Target, the AAA family ATPase p60 katanin from Sulfolobaceae (residues unprefixed): MSAQVMLEDMARKYAILAVKADKEGKVDDAITYYKKAIEVLSQIIVLYPESVARTAYEQMINEYKKRISYLEKVLPASSDGSG

Starting antibody Fv, numbered sequentially along its heavy (H:) and light (L:) chains: VH: QVQLVQSGAEVKKPGSSVKVSCKASGGTFELEIFGWVRQAPGQGLEWVGSVIPPLGSTNYARKFQGRVTITADKSSNIAYMELTSLRFEDTAVYYCARVEPVGLDPYDGKFNLAIDVWGQGTTVTVSS VL: QSALTQPPSASGSPGQSVTISCTGTYNDIGRSNSVSWYQQHAGKVPKLMIFEVSKRPSGVPDRFSGSKSGNTASLTVSGLQAEDEADYYCSSTEDYEISLVFGGGTKLTVL

Predicted structure:
């Protein structure tokens, strides 16, 4: 198994954790896992800049960044103590 | 290279409980998603439920709601399925499974999931 | 809660092709690419053969292929061999849940 495949697997696992936390209203967990997914996808792009999947990685990063921004701005104080 | 090794066969009486264990090796347990699938003699595969260890989140098939508890112990790398109030129709092979997110579409609300690693199965026989 | 419908049996002669169908709802199959196929020989654990409708895990021969049209997914086994005789199950996932639904299974007989 190549390093790219292993990193893709890790990114998908962080993504599903982020989405599940998001749907459950666990805002802090959701943001944490979205950030981890972005970190792994960014690492893939650095290590494999010529990958045919690069556009897909960049699209995922952009979607997760948008979701993080939303979660940080529109659900601030009501979620920090009640989860 | 993840491997799933399950506890041994169980013979139980109606109304009792069973707890099946599944030890994971060769992977990152904290990031693995575990499911349980059962198969009664001569029957098809039936989803029981899942656990997401880092979130503690579980999903239980409606048929098992109220009778099943699925847990994970990160310190031992063991997932568990406990089924209570056993009936004769609970006689089955119970498989532990690694559930892989093979794709994700958050806008359509549907995970693309597959089971790529199966435990060897644990036969639970409910007999009086 | 959804049910996936498979024919209870299918058969073919060595060297030929057989196709096994898996029909569900728009939400089960038509909407996304969440369909997988599992092979189970008698007395053995299931094995993943196809995921994301048409992708093969490493080690699965390319004579196993998958597709979908509308709300029906299909597994095609070409170049049929005696060892392909097994039960085949399709699966899909529920919305935003770590939850699978399985078809009832198809017994494939090699004549």
């Amino acid at each position: 198994m190549s390093a790219q495949v292993m990193l893709e697997d890790m990114a998908r696992k962080y993504a599903i954790l982020a989405v599940k936390a998001d749907k459950e209203g666990k805002v802090d967990d959701a943001i944490t896992y979205y950030k981890k997914a972005i970190e792994v996808l960014s690492q893939i792009i650095v290590l494999y800049p010529e990958s045919v999947a690069r556009t897909a990685y960049e699209q995922m990063i952009n979607e997760y960044k948008k979701r993080i921004s939303y979660l940080e701005k529109v659900l601030p104080a009501s979620s920090d103590g009640s989860g | 290279q993840v491997q799933l090794v399950q506890s041994g066969a169980e013979v139980k009486k109606p109304g009792s409980s069973v707890k099946v264990s599944c030890k994971a090796s060769g992977g990152t347990f904290e990031l693995e998603i575990f499911g349980w699938v059962r198969q009664a003699p001569g029957q098809g595969l039936e989803w029981v439920g899942s656990v997401i260890p880092p979130l503690g989140s579980t999903n239980y098939a409606r048929k098992f709601q109220g009778r099943v508890t699925i847990t994970a112990d990160k310190s031992s790398n063991i997932a568990y399925m406990e089924l209570t109030s056993l009936r004769f129709e609970d006689t089955a092979v119970y498989y532990c499974a690694r559930v892989e997110p093979v794709g994700l579409d958050p806008y359509d609300g549907k995970f693309n999931l597959a089971i790529d690693v199966w435990g060897q199965g644990t036969t639970v026989t409910v007999s009086s | 809660q959804s049910a996936l419908t498979q024919p209870p049996s299918a058969s073919g002669s060595p060297g030929q092709s057989v196709t096994i169908s898996c029909t569900g709802t728009y939400n089960d199959i038509g909407r996304s690419n969440s369909v997988s196929w599992y092979q189970q020989h008698a007395g053995k654990v299931p094995k993943l053969m196809i995921f994301e409708v048409s992708k093969r895990p490493s080690g699965v021969p390319d004579r196993f292929s998958g597709s979908k049209s509308g709300n029906t997914a299909s597994l095609t086994v070409s170049g049929l061999q005696a060892e392909d005789e097994a039960d085949y199950y399709c699966s899909s996932t529920e919305d935003y849940e770590i939850s699978l639904v399985f078809g009832g299974g198809t017994k494939l007989t090699v004549l």

All structures and effects on binding described here are computed, not measured.

The H:Leu55Phe design is predicted to bind more weakly than the starting Fv, which remains the reference. In CDR-H2, H:Leu55 packs against Leu17, Lys20, Ala21, Asp29 and Tyr33, and its backbone hydrogen-bonds to Lys26. The mutant yields no reliable complex, so poor fit of the larger ring is only an inference.

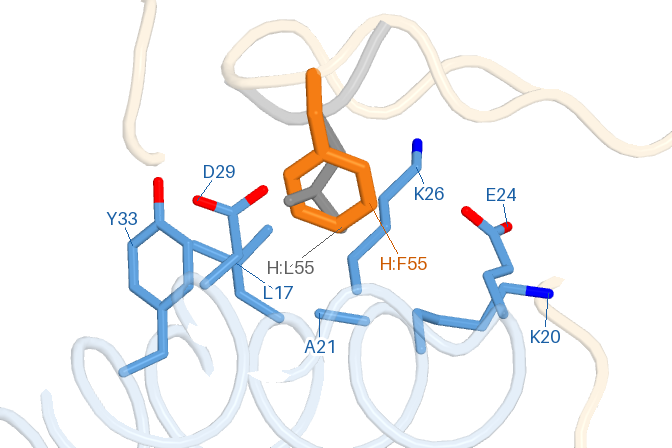
H:Leu55Phe near Leu17, Lys20, Ala21 and Tyr33, with the old side chain gray, the new one orange and target residues blue. In every panel, a dashed line is a polar contact in that particular model; the text goes by what most predictions agree on, which may be fewer bonds.

Predicted binding after H:Glu32Asp, H:Asp105Ile and L:Tyr96Phe is much stronger, and this design becomes the reference. In CDR-H3, H:Asp105 has no persistent contact, whereas isoleucine packs on Ala15, Ile16 and Val19 and forms a backbone hydrogen bond to Tyr64. Nearby H:Tyr107 newly engages Asp22 and Lys23. H:Asp32 preserves the salt bridge to Lys13, and L:Phe96 keeps its packing on Lys23 but loses a backbone hydrogen bond to Lys20. Covering the nonpolar patch plausibly helps, although no mutation is tested alone.

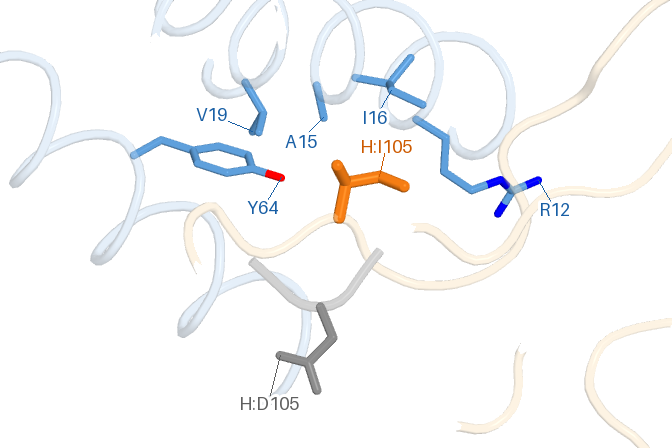
H:Asp105Ile near Ala15, Ile16, Val19 and Tyr64, with the old binder superposed on the new pose.

Following H:Glu100Lys and H:Phe111Asp, the Fv is expected to bind more tightly, and both mutations are carried forward. H:Glu100 pairs with Lys13 but lies near the like-charged Asp9; lysine instead forms a salt bridge with Asp9. H:Asp111 trades packing on Ile16 and Val19 for a salt bridge to Lys20, which L:Glu97 gives up. H:Thr28 gains a hydrogen bond to Lys13. Better charge matching across CDR-H3 may explain the joint gain.

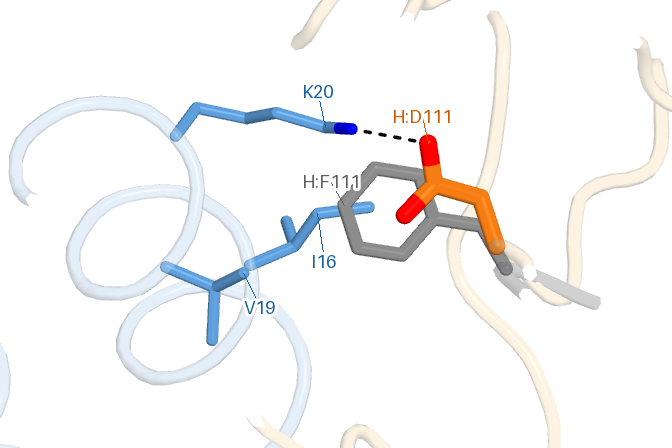
H:Phe111Asp with Ile16, Val19 and Lys20.

The H:Ser57Tyr design performs far worse than the reference in the prediction and is discarded. The small CDR-H2 serine hydrogen-bonds to Glu24 and Lys26, while tyrosine only rests against Glu24. H:Tyr107 also loses hold of Lys23. The ring's packing appears a poor substitute for hydrogen bonds at this charged edge.

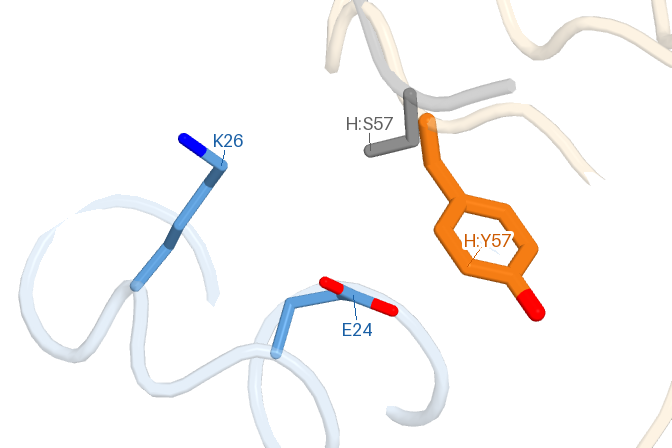
H:Ser57Tyr with Glu24 and Lys26.

Together, H:Ile33Val and L:Ile98Gly leave the modelled hold on the target much looser, and neither is kept. H:Ile33 in CDR-H1 packs on Ile16, which the shorter valine only grazes. L:Ile98 in CDR-L3 packs on Lys20, and glycine makes no lasting contact. The H:Ser57 bond to Lys26 and the H:Tyr107 contacts with Lys23 also disappear, suggesting that removing nonpolar bulk unsettles the wider interface.

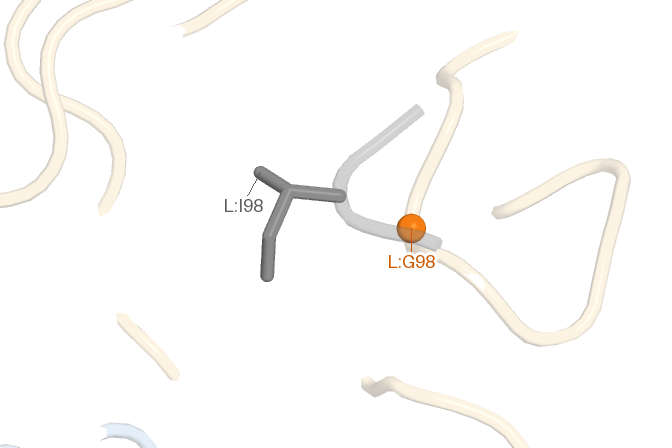
L:Ile98Gly, with the old binder superposed on the new pose and no target residue close enough to draw.

H:Leu104Phe makes essentially no difference to predicted complex formation, so leucine stays. This CDR-H3 leucine packs on Met60, and phenylalanine additionally reaches Ala11, Arg12 and Leu41. Its neighbor H:Ile105, however, stops packing on Ala15 and Ile16. What the ring gains may be offset by what is lost next door.

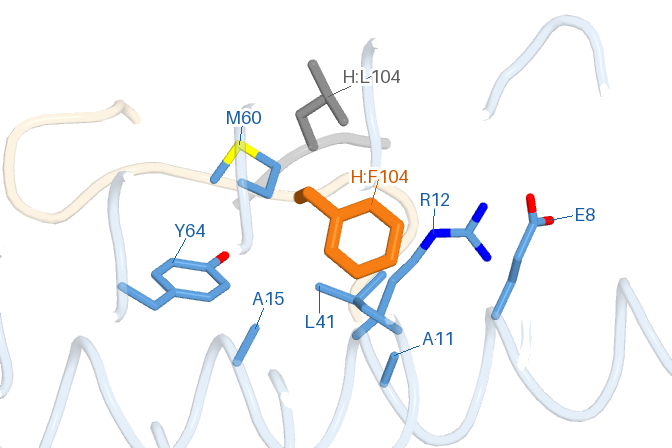
H:Leu104Phe with Ala11, Arg12, Leu41 and Met60.

The design combining H:Asp32Tyr, H:Tyr107Phe and H:Leu113Val is predicted to bind far more weakly than the reference and is dropped. Tyrosine at H:32 forfeits the salt bridge to Lys13, and the H:Thr28 hydrogen bond to that lysine goes too. H:Phe107 retains the contacts with Asp22, Lys23 and Arg67, and H:113 only brushes Ile16 in either form. The losses at Lys13 are the likeliest cause, though not an isolated one.

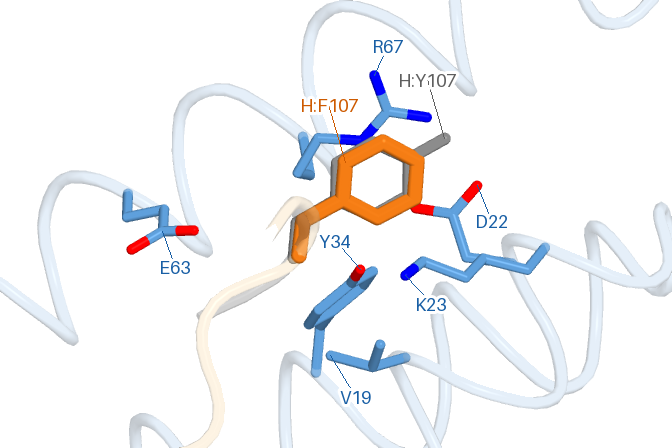
H:Tyr107Phe with Asp22, Lys23 and Arg67.

Computed binding after H:Leu31Asp is much weaker, and the reference stands. The CDR-H1 leucine packs on Lys13 and Tyr14, whereas aspartate scarcely reaches Lys13 and forms no salt bridge. Despite the nearby positive charge, this position seems to need a nonpolar surface against the aromatic ring and the lysine's aliphatic stem.

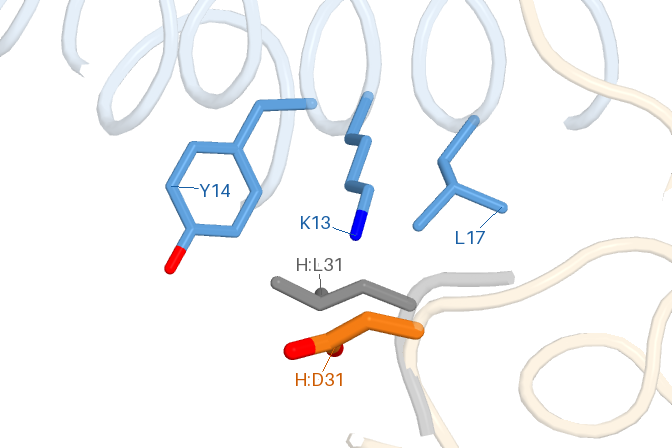
H:Leu31Asp with Lys13, Tyr14 and Leu17.

With H:Gly56Asn and H:Pro106Leu, the Fv is expected to bind about as tightly as the reference, and the pair is not adopted. Neither residue at H:56 holds a target contact. H:Pro106 skims Val19, Met60 and Glu63, while leucine packs on the latter two. That added packing brings no evident net benefit.

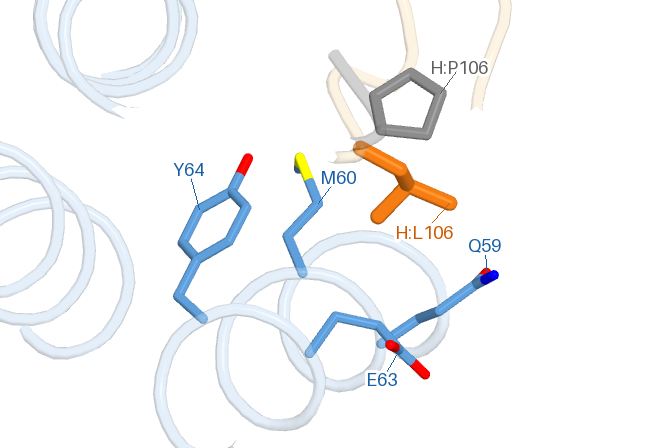
H:Pro106Leu with Met60, Glu63 and Tyr64.

The H:Pro54Ala design is predicted to perform better than the reference and replaces it. Both proline and alanine pack on Leu17, and the only other change is that H:Leu31 stops packing on Lys13. The contacts do not explain the gain; removing the proline ring may let CDR-H2 settle more comfortably.

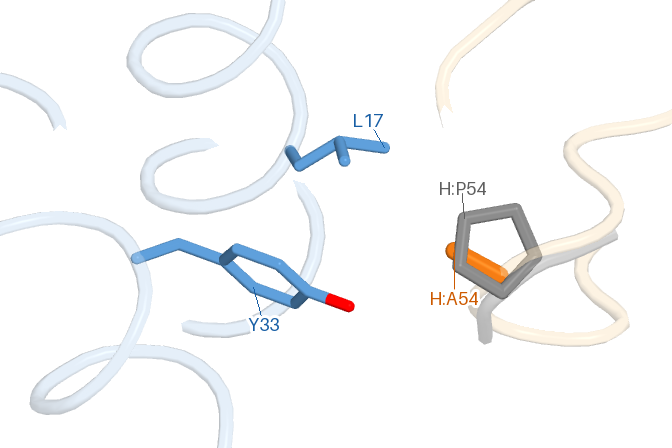
H:Pro54Ala with Leu17 and Tyr33.

H:Ile52Val leaves the modelled hold about as it was, and isoleucine is retained. The shorter side chain gives up packing on Lys20 and lies only marginally against Leu17, while L:Phe96 picks up packing on Lys23. This CDR-H2 position appears to tolerate the loss of a methyl group.

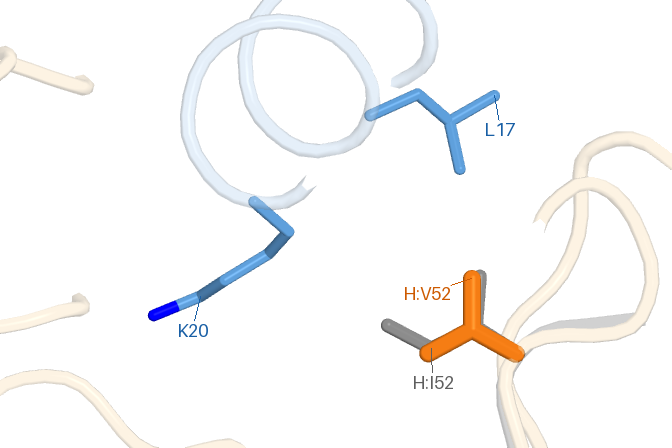
H:Ile52Val with Leu17 and Lys20.

H:Ile105Leu with L:Phe96Tyr brings a predicted loss in binding, and both are set aside. Leucine lacks the isoleucine's packing on Ala15 and Ile16 and its backbone bond to Tyr64, making only glancing contact with Met60 and Tyr64. H:Tyr107 loses its Asp22 packing and its backbone bonds to Lys23 and Glu63. L:Tyr96 keeps the backbone bond to Lys20 that L:Phe96 now makes, and adds packing on Lys23. This points to side-chain shape at H:105, with the β-branched isomer perhaps seating the loop better.

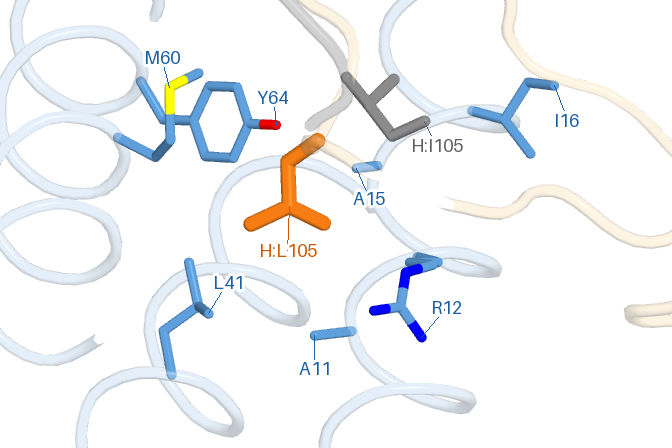
H:Ile105Leu with Ala15, Ile16, Met60 and Tyr64.

The design carrying H:Leu55Lys and H:Pro106Tyr is predicted to bind far more weakly and is not kept. No dependable pose emerges. Lysine replaces a well-packed leucine with a positive charge near Lys20 and Lys26, which may be unfavorable, but the bulky tyrosine at the lightly engaged H:106 could also contribute.

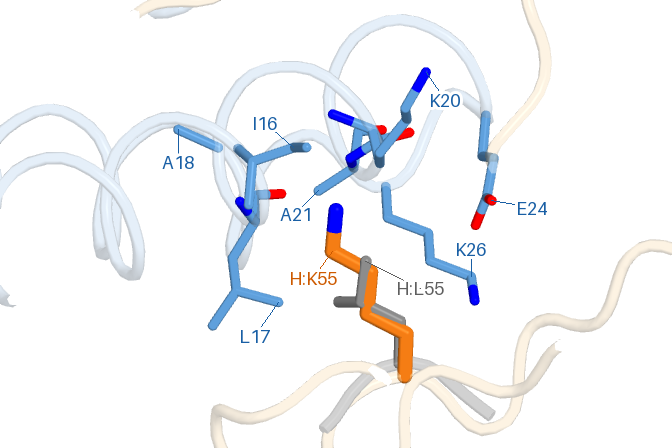
H:Leu55Lys near Leu17, Lys20, Ala21 and Lys26, with the mutant superposed on the reference pose.

After H:Ile105Asp and H:Tyr107Pro, computed binding is much weaker, leaving the reference unchanged. Aspartate keeps the backbone bond to Tyr64 but no longer covers Ala15 and Ile16. Proline packs on Tyr34, Tyr64 and Arg67, abandoning Asp22, Lys23 and both backbone bonds of H:Tyr107. H:Gly103 also loses its bond to Arg12. New packing by H:Leu104 and H:Pro106 apparently cannot compensate.

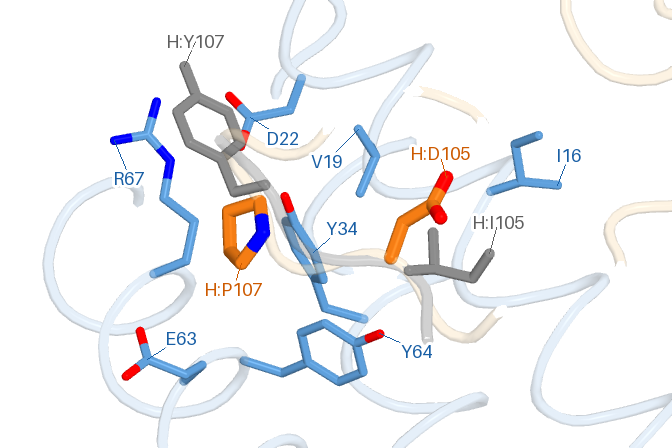
H:Tyr107Pro and H:Ile105Asp with Ile16, Asp22, Tyr34, Tyr64 and Arg67.

Following H:Pro101Gly and H:Asp111Glu, the Fv is expected to bind far less tightly, and neither mutation is taken up. In the reference, H:Pro101 packs on Arg12 and Ile16 while H:Asp111 pairs with Lys20; the mutant cannot be placed with confidence. Glycine may make CDR-H3 too flexible, or the longer acid may misalign the salt bridge.

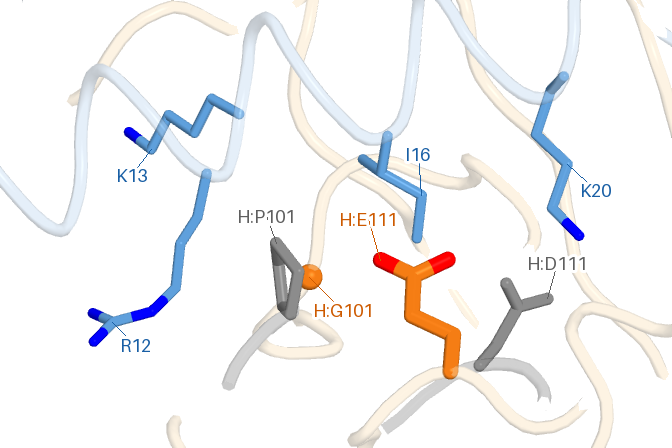
H:Pro101Gly and H:Asp111Glu near Arg12, Ile16 and Lys20, with the mutant superposed on the reference pose.

The design with H:Pro106Asn and H:Tyr107Glu performs far worse in the prediction and is discarded. Neither new residue keeps a stable contact, so the aromatic packing on Asp22, Lys23 and Arg67 is gone. H:Ile105 also releases Ile16 and Tyr64. Repulsion between the glutamate and Asp22 or Glu63 could help detach this stretch of the loop.

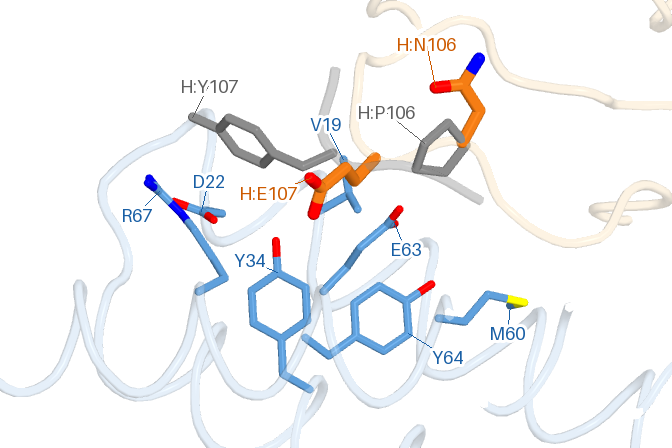
H:Tyr107Glu and H:Pro106Asn with Asp22, Met60, Glu63 and Arg67.

H:Asp32Gly leaves the predicted hold much looser, so aspartate stays. Glycine removes the carboxylate that pairs with Lys13, and no credible complex is obtained. This single mutation supports the importance of an acid here, although added flexibility in CDR-H1 may also matter.

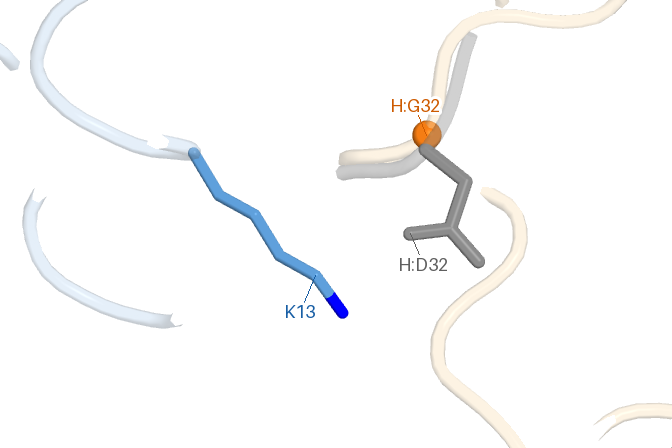
H:Asp32Gly with Lys13, with the mutant superposed on the reference pose.

H:Gly109Glu has no appreciable effect on predicted binding and is not adopted. The CDR-H3 glycine lies at the fringe of Lys23, and glutamate forms no sustained contact. An acid near a lysine thus need not produce a salt bridge.

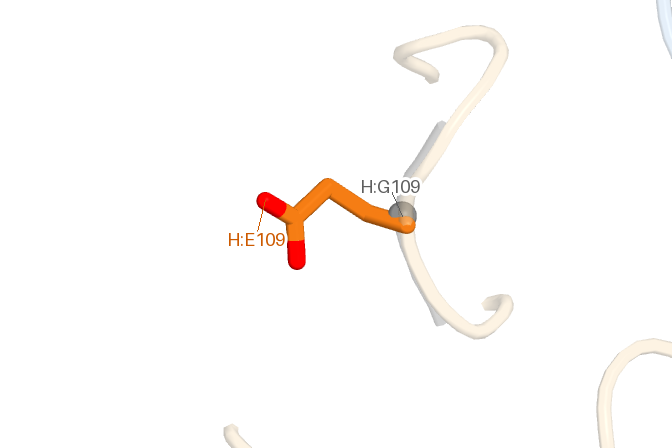
H:Gly109Glu, with no target residue close enough to draw.

The best design carries H:Glu32Asp, H:Pro54Ala, H:Glu100Lys, H:Asp105Ile, H:Phe111Asp and L:Tyr96Phe. It has a confidently modelled interface and is predicted to bind far better than the starting Fv.

Final sequence: VH: QVQLVQSGAEVKKPGSSVKVSCKASGGTFELDIFGWVRQAPGQGLEWVGSVIPALGSTNYARKFQGRVTITADKSSNIAYMELTSLRFEDTAVYYCARVKPVGLIPYDGKDNLAIDVWGQGTTVTVSS VL: QSALTQPPSASGSPGQSVTISCTGTYNDIGRSNSVSWYQQHAGKVPKLMIFEVSKRPSGVPDRFSGSKSGNTASLTVSGLQAEDEADYYCSSTEDFEISLVFGGGTKLTVL

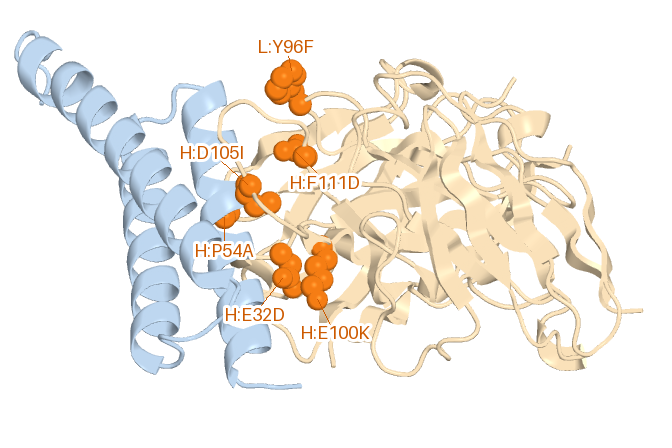
The final complex, with the target pale blue, the binder pale orange and side chains that differ from the start shown as orange spheres.

The predictions favor a binder that covers the nonpolar helical surface from Tyr14 to Leu17 and matches the charges around it. The packing comes from leucine at H:31 and H:55, isoleucine at H:33, H:105 and L:98, proline at H:101 and a small alanine at H:54. An aromatic residue at H:107 extends the interface to Asp22, Lys23 and Arg67. The favored polar contacts are H:Asp32 with Lys13, H:Lys100 with Asp9, H:Asp111 with Lys20 and H:Ser57 with Glu24, although several of these preferences rest on combined mutations.

The predictions disfavor charges at the packing positions H:31, H:55, H:105 and H:107, aromatic bulk at H:55 or H:57, and loss of the acid at H:32. The tested changes at H:52, H:104 and H:109, and the paired change at H:56 and H:106, are tolerated without benefit.